# Designing an antibody Fv against a helix-turn-helix transcriptional regulator

The target, a helix-turn-helix transcriptional regulator from Actinomycetota (possibly one domain of it), whose residues carry no prefix: MAIAEPIACCAPLDQPGLSTEEAVATAELFKALGDPARVRIVNCLATTGEPVCICELNGPLGLAQPTVSHHMKRLVDVGLVEREQRGKWAFFSLKRDAVEKLAYVADLKGACC

The starting Fv, with heavy (H:) and light (L:) chains each numbered sequentially: VH: EVQLVESGGGLVQPGGSLRLSCAASGFSMDDFWIDWVRQAPGKGLEWVADVNIEKGIKIYNQRFKGRFTLSVDRSKNTLYLQMNSLRAEDTAVYYCARAEFYKAGLDYWGQGTLVTVSS VL: DIQMTQSPSSLSASVGDRVTITCKASQDIRKYLAWYQQKPGKAPKLLIYSADKLQTGVPSRFSGSGSGTDFTLTISSLQPEDFATYYCQQTFGSTETFGQGTKVEIK

Predicted starting complex, target first:
């Protein structure tokens, strides 16, 4: 999806925007990316084109499996990553709608300032 | 010391049933995949089923069409394979083996228990 | 089901020879492959896990390579105790499968 739509400009401050609930949910998504390891995990998932198992990430990330598992659980819990059991392996992939929401919120190129 | 000990094998008539046991010591089964693998006399290895006890996941080779089921007694650290409607081609040595959650490979095997299905 | 085809079915080699055994998967299994050694009357023994990782306690003359569909087990210098049958196993699919085995005989 192209993120060309700008944030509405010059709207009155009393006009409805993000609800408190929406702001909290969005903040949790950004907090999840506030760790270099989780940013690297998301980048791997975004560029691989295939769901991946934690066992495939330990080497590239230079992290022990319990550490990668911890970070992955955080990403799953906030809704950025989905988990699918395939046989004996758990595979992880980005949730497209969550990634698009972050991109939409982060697209400030049309901001009034 | 990591050990897996299979038991419960023996002679059974076609159509009969048998329950195999795999008793683990030196580790908790909750921390591993536990597999059953069989080998017919003079033949290769055939995967039967596995379980992740912590997640409650049981996976079966479709070839057996529901004739085999797994159950676990966590208090005895023991996995069971219930085999029903047995056929002559089920004659084999049955091994249990374990795998770490992040490694592709069964790192410890029991010595196996022989099941013979014959009239 | 993912089929695993080993080549050759059997081979004869001398002590000191470099031996290679191949295993081909019917579809991409990434590195979800293991190699086992089995001697008559014994349970299989894990040699290589995750396609190319040497299991603890296995001599360094054993190595594994490959990813995707084509995999190789190499014994760099065959020893008398390496007389055995070797199996590959894929664990990527929901049904796990073994190759048919390769019997290595020492002359």
């Amino acid at each position: 999806m192209a993120i060309a739509e700008p944030i509405a400009c010059c709207a009155p401050l009393d006009q409805p925007g993000l609800s408190t609930e929406e702001a909290v949910a969005t903040a949790e998504l950004f907090k999840a990316l506030g760790d270099p390891a989780r940013v690297r995990i998301v980048n791997c998932l975004a560029t691989t084109g295939e769901p991946v198992c934690i066992c495939e990430l330990n080497g590239p990330l230079g992290l022990a499996q319990p550490t990668v598992s911890h970070h992955m659980k955080r990403l799953v819990d906030v809704g950025l990553v989905e988990r699918e059991q395939r046989g004996k392996w758990a595979f992880f992939s980005l949730k497209r709608d969550a990634v698009e929401k972050l991109a939409y919120v982060a697209d400030l190129k049309g901001a009034c300032c | 010391e990591v050990q897996l000990v299979e038991s419960g094998g023996g002679l059974v008539q076609p159509g009969g049933s048998l329950r195999l046991s795999c008793a683990a010591s030196g580790f908790s089964m909750d921390d591993f995949w536990i597999d059953w693998v069989r080998q017919a006399p003079g033949k290769g290895l055939e995967w039967v089923a596995d379980v992740n006890i912590e997640k409650g996941i049981k996976i079966y080779n479709q070839r057996f069409k529901g004739r085999f089921t797994l159950s676990v007694d966590r208090s005895k650290n023991t996995l069971y394979l219930q085999m029903n409607s047995l056929r002559a081609e089920d004659t084999a040595v049955y091994y249990c083996a374990r795998a770490e959650f992040y490694k592709a490979g069964l790192d410890y095997w029991g010595q196996g228990t022989l099941v013979t299905v014959s009239s | 089901d993912i089929q695993m085809t080993q080549s050759p079915s059997s081979l004869s080699a001398s002590v000191g020879d470099r031996v290679t055994i191949t295993c081909k998967a019917s579809q991409d299994i990434r590195k979800y492959l293991a190699w086992y050694q089995q001697k008559p009357g014994k349970a299989p023994k894990l040699l290589i896990y995750s396609a190319d990782k040497l299991q603890t306690g296995v001599p360094s003359r054993f190595s594994g390579s490959g990813s995707g569909t084509d995999f190789t087990l190499t014994i760099s210098s065959l020893q008398p105790e390496d007389f055995a049958t070797y199996y590959c196993q894929q664990t990527f699919g929901s049904t796990e499968t073994f190759g048919q085995g390769t019997k290595v005989e020492i002359k």

All structures here are computed, and every binding outcome is a prediction drawn from them, not a measurement.

Trial 1. With H:W33R/H:F101I, the Fv is predicted to bind worse than the starting design. H:W33, in CDR-H1, lies against the target's loop residue K88 and hydrogen bonds to its backbone. Arginine still touches K88 but loses that bond, and the salt bridge from H:D35 to K88 also disappears. A positive side chain is plausibly a poor neighbour for a lysine. Position H:101, in CDR-H3, only grazes W89 before and after, but its share of the loss cannot be separated. The starting design is kept.

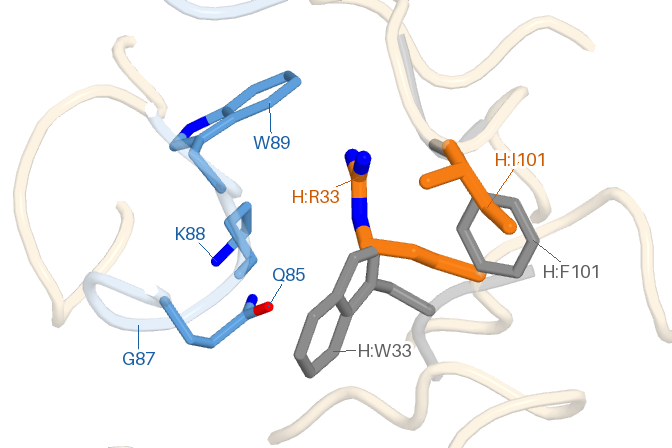
H:W33R/H:F101I near target Q85, G87, K88 and W89, with old side chains in gray, new ones in orange and target residues in blue. Here and below, any dashes link polar atoms that lie close in one sampled model; only those that persist from model to model count as bonds in the text.

Trial 2. Predicted affinity decreases sharply with L:R30F/L:E96Y, and the variant cannot be placed on the target with confidence. In the starting design, L:R30 of CDR-L1 forms salt bridges with E50 and E56 and hydrogen bonds to the backbone of P51, while L:E96 of CDR-L3 pairs with K88. Neutral aromatic rings can replace neither charge pairing. Either loss, or both, could account for the result, and neither substitution is kept.

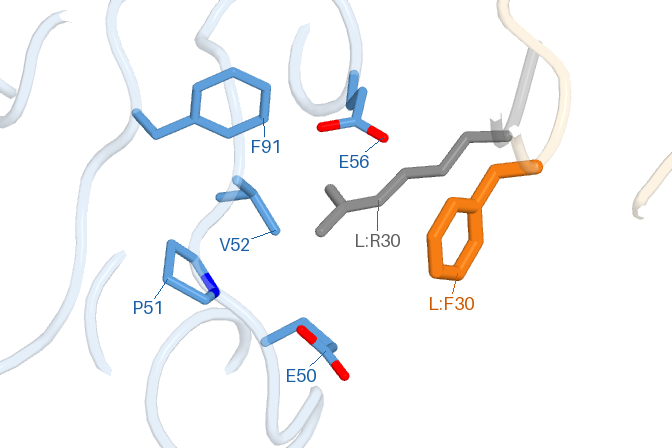
L:R30F, laid onto the earlier design's pose, near target E50, P51, V52, E56 and F91.

Trial 3. The pair H:K103R/L:Y32F is predicted to bind better. L:Y32, in CDR-L1, rests on C55, E56, W89 and F91, where a target helix meets the strands, and hydrogen bonds to E56. Phenylalanine gives up that bond, keeps the packing and adds C53. This patch of cysteines and aromatic rings may suit a fully nonpolar ring. At H:103, in CDR-H3, arginine brushes W89 as lightly as lysine does. The visible change is therefore at L:32, although the gain belongs to the pair. Both substitutions are carried forward in what is now the best design so far.

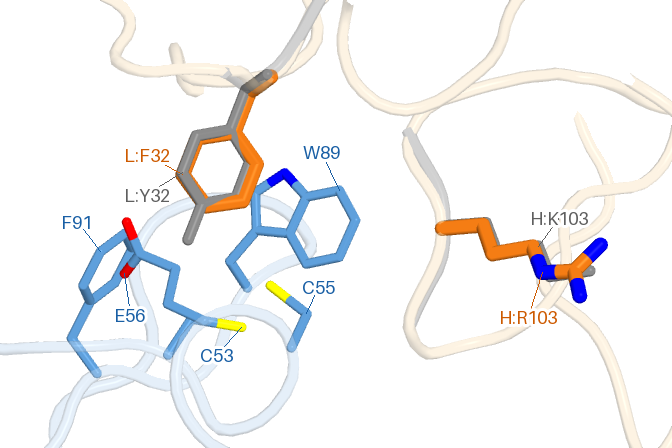
L:Y32F and H:K103R with target C53, C55, E56, W89 and F91.

Trial 4. L:R30Y/L:T91L is predicted to bind far worse than the best design so far, with no reliable placement on the target. Tyrosine has no charge to offer E50 and E56, so it cannot reproduce the salt bridges of L:R30. L:T91, in CDR-L3, hydrogen bonds to W89 through its own backbone, which leucine could in principle do too. That makes the missing arginine the likelier cause, though leucine's bulk is not ruled out by this trial. The pair is dropped.

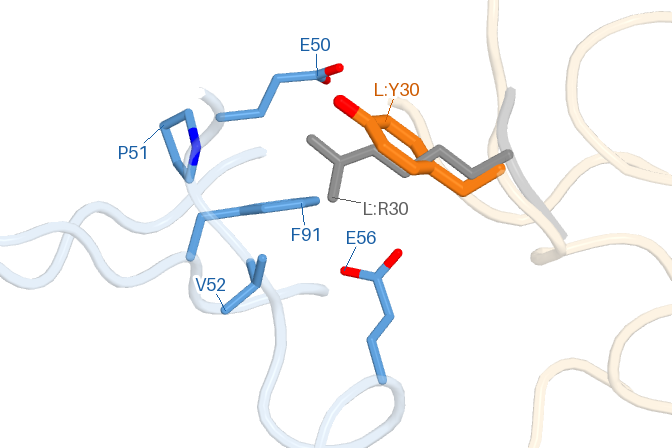
L:R30Y, superimposed on the earlier design's pose, beside target E50, P51, V52, E56 and F91.

Trial 5. H:W33F/H:Y102G leaves predicted affinity about the same. Phenylalanine at H:33 keeps a ring against K88 and also reaches W89. H:Y102, in CDR-H3, leans on the helix residues I54 and Q65, whereas glycine makes only faint contact with C55, Q65 and W89. Nearby, H:D50 gains packing on K88 and H:A104 loses its contact with W89. Either the ring at H:102 contributes little or the gains and losses cancel. The best design so far is unchanged.

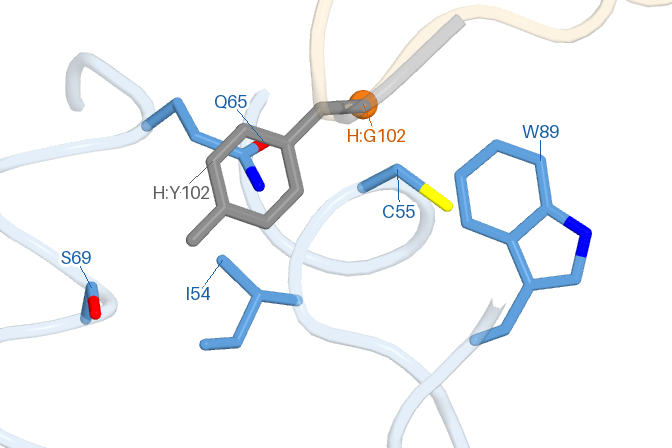
H:Y102G near target I54, C55, Q65, S69 and W89.

Trial 6. On its own, L:F32S brings a large decrease in predicted affinity. The phenylalanine covers C53, C55, E56, W89 and F91, while serine is left with a marginal touch on W89. Since nothing else is substituted, the loss belongs to this position. Both tyrosine and phenylalanine fill the patch, so the inference is that it needs a broad ring, which a small polar side chain cannot replace. L:F32 stays.

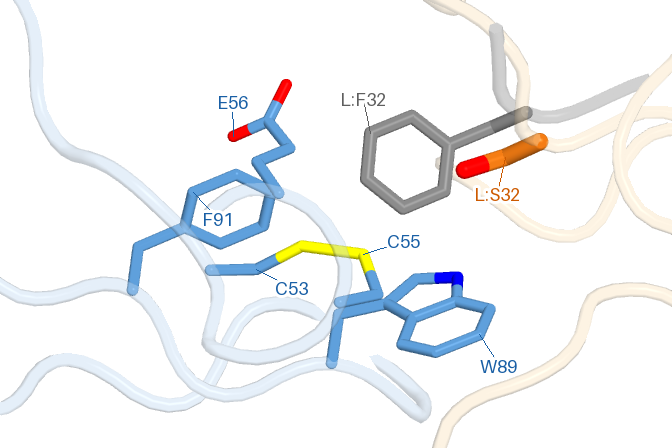
L:F32S with target C53, C55, E56, W89 and F91.

Trial 7. The Fv is predicted to bind about as well with H:I57L as without it. This CDR-H2 residue sits against Q85 on a target strand, and leucine makes the same contact as isoleucine. The two side chains match in size and hydrophobicity, and the site appears indifferent to where they branch. Isoleucine is retained.

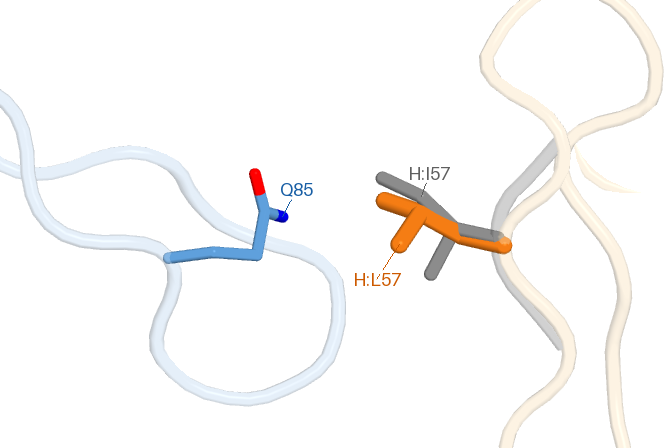
H:I57L beside target Q85.

Trial 8. Predicted affinity holds steady with L:T91S/L:S94E, both in CDR-L3. Serine at L:91 preserves the bond to W89, as expected for a contact made by the binder's backbone. Glutamate at L:94 turns a glancing contact with G87 into a hydrogen bond to its backbone, and H:Y102 picks up packing on C55. These additions bring no net benefit, perhaps because a charged group must shed water to make the new bond. Neither substitution is carried forward.

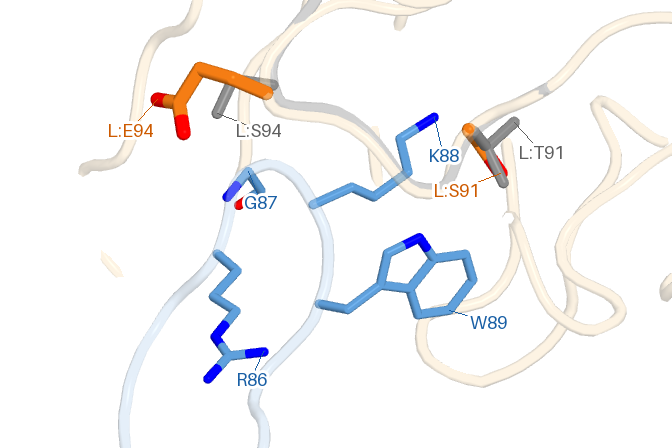
L:T91S/L:S94E near target R86, G87, K88 and W89.

Trial 9. With H:Y102Q/L:R30M, the design is predicted to bind much worse. Glutamine at H:102 keeps the contacts with I54 and Q65 and adds W89. Methionine at L:30 is long and flexible like arginine but uncharged, and it lies against F91 with no salt bridges to E50 and E56 and no bond to P51. Its neighbours suffer too: L:F32 loses E56 and L:F92 loses F91. Every variant lacking L:R30 has fared badly, which suggests that the arginine holds this part of the light chain in place, although it has always been replaced alongside another residue. The pair is discarded.

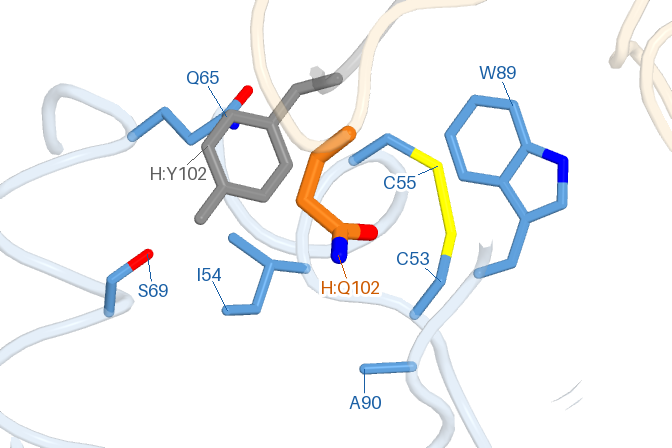
H:Y102Q among target C53, I54, C55, Q65, S69, W89 and A90.

Trial 10. H:Y102F makes no appreciable difference to predicted affinity. Without the hydroxyl, the ring still rests on I54 and Q65 and also meets C55. Together with the glycine of trial 5, this suggests a permissive position, and it points further toward L:R30M as the source of the loss in trial 9. Tyrosine remains in the best design so far.

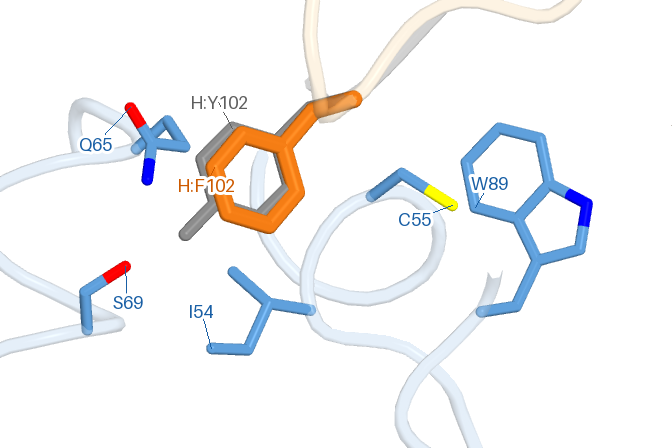
H:Y102F with target I54, C55, Q65, S69 and W89.

Trial 11. L:T91L, now by itself, is predicted to bind about as well as the best design so far. Leucine maintains the backbone hydrogen bond to W89 and adds packing on K88. Threonine, serine and leucine all support that bond, so the side chain seems to matter little. Because leucine is tolerated alone, the large loss in trial 4 most likely comes from L:R30Y. Threonine stays.

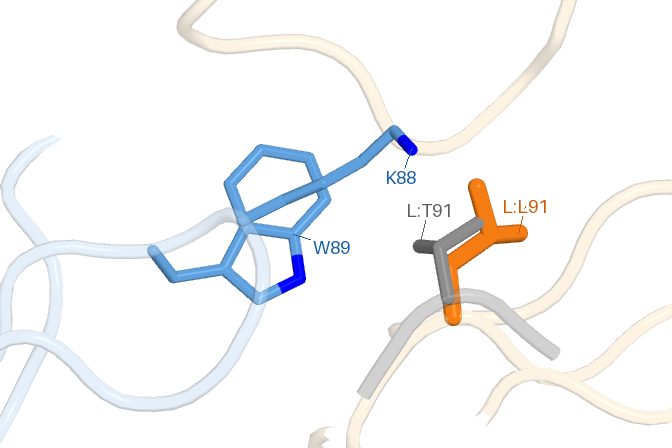
L:T91L next to target K88 and W89.

Trial 12. Predicted affinity increases with H:D50Y. The aspartate, in CDR-H2, forms a salt bridge with K88. Tyrosine trades this for packing on both G87 and K88, while H:I59 loses its contact with G87. K88 still has H:D35 and L:E96 as acidic partners, so another carboxylate crowded around the same charge may be worth less than a ring covering the glycine and the lysine's hydrocarbon stem. H:D50Y is carried forward, and this variant becomes the best design so far.

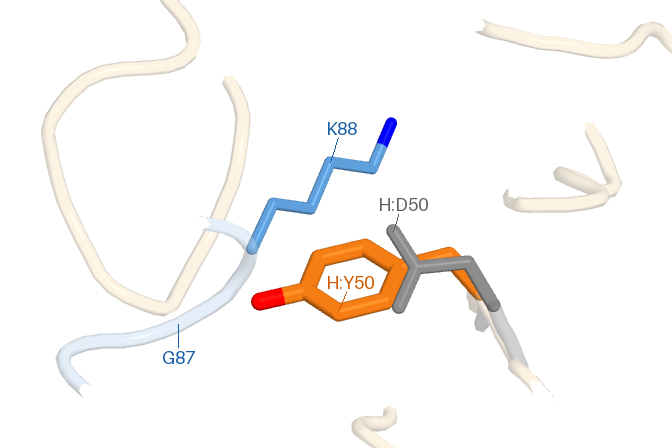
H:D50Y against target G87 and K88.

Trial 13. With H:F101Y/H:L106I, both in CDR-H3, predicted affinity is essentially unchanged. Tyrosine at H:101 skims W89 just as phenylalanine does. H:L106 is only in marginal contact with K88, and isoleucine has no consistent contact with the target. These are conservative substitutions at positions that hardly meet the target, which fits the flat result. Neither is adopted.

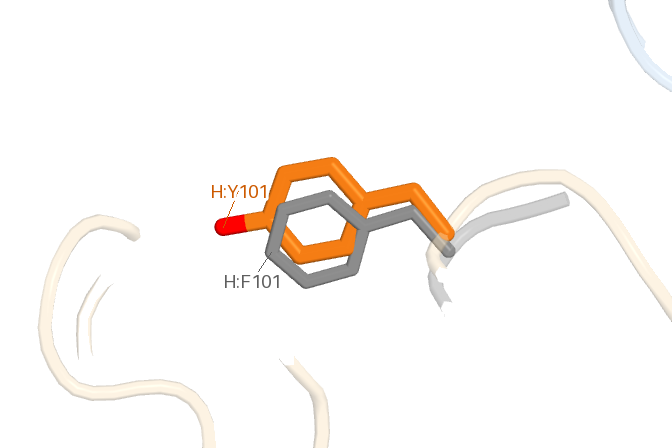
H:F101Y, with no target residue near enough to be drawn.

Trial 14. H:W33Q/H:F101L is predicted to bind far worse. Glutamine at H:33 touches K88 and hydrogen bonds to it, and H:Y50 takes over the bond to the K88 backbone that tryptophan makes. However, H:D35 loses its salt bridge with K88 and H:A104 comes away from W89. As in trial 1, removing the ring at H:33 may unsettle the pocket around the lysine, whereas phenylalanine was tolerated in trial 5. Yet both poor variants also replace the ring at H:101 with an aliphatic side chain. Leucine there still only grazes W89, but an effect on the shape of CDR-H3 cannot be excluded. The pair is dropped.

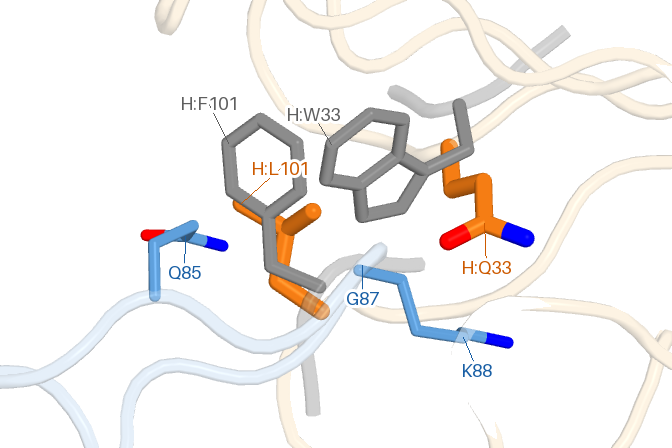
H:W33Q/H:F101L near target Q85, G87 and K88.

Trial 15. H:D35Q is predicted to bind about the same as the best design so far. At this CDR-H1 position, the salt bridge with K88 becomes a neutral hydrogen bond, and L:E96 loses its packing on K88 but keeps its charge pairing. A polar partner appears sufficient here, so the broken H:D35 salt bridge probably does not explain trials 1 and 14 by itself. Aspartate is kept.

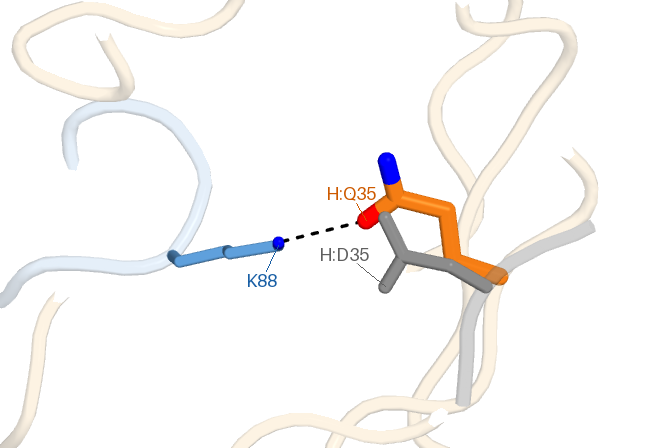
H:D35Q beside target K88.

The best design overall is that of trial 12, which carries H:D50Y/H:K103R/L:Y32F. It is predicted to bind far better than the starting design, and its modelled interface is of moderate confidence.

Its sequence is: VH: EVQLVESGGGLVQPGGSLRLSCAASGFSMDDFWIDWVRQAPGKGLEWVAYVNIEKGIKIYNQRFKGRFTLSVDRSKNTLYLQMNSLRAEDTAVYYCARAEFYRAGLDYWGQGTLVTVSS VL: DIQMTQSPSSLSASVGDRVTITCKASQDIRKFLAWYQQKPGKAPKLLIYSADKLQTGVPSRFSGSGSGTDFTLTISSLQPEDFATYYCQQTFGSTETFGQGTKVEIK

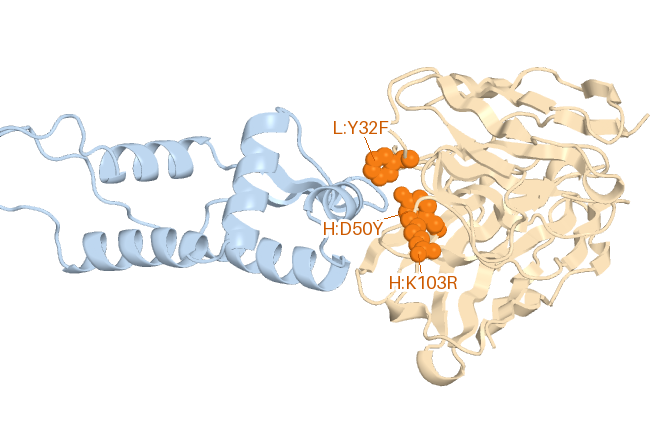
The whole final complex, with the target in pale blue, the binder in pale orange and the side chains that differ from the start as orange spheres.

The predictions favor a binder that serves three neighbouring features of this target. The acidic pair E50 and E56 calls for a positive side chain, supplied by L:R30, which also reaches the backbone of P51. The patch around C53, C55 and W89 calls for an aromatic ring at L:32, where phenylalanine is part of an improving pair, with L:F92 covering the adjacent F91. The loop at G87 and K88 is best served by aromatic walls at H:33 and H:50, with an acid at L:E96 and an acidic or neutral polar partner at H:35.

The models are more forgiving at H:57, H:102 and L:91, where the last holds W89 through its backbone, and extra contacts from H:102, L:91 or L:94 bring no predicted gain. They argue against an uncharged residue at L:30, a small polar one at L:32, and the loss of the rings at H:33 and H:101 together. They also argue against preserving every salt bridge for its own sake, since K88 is predicted to be held better when the acid at H:50 gives way to a ring.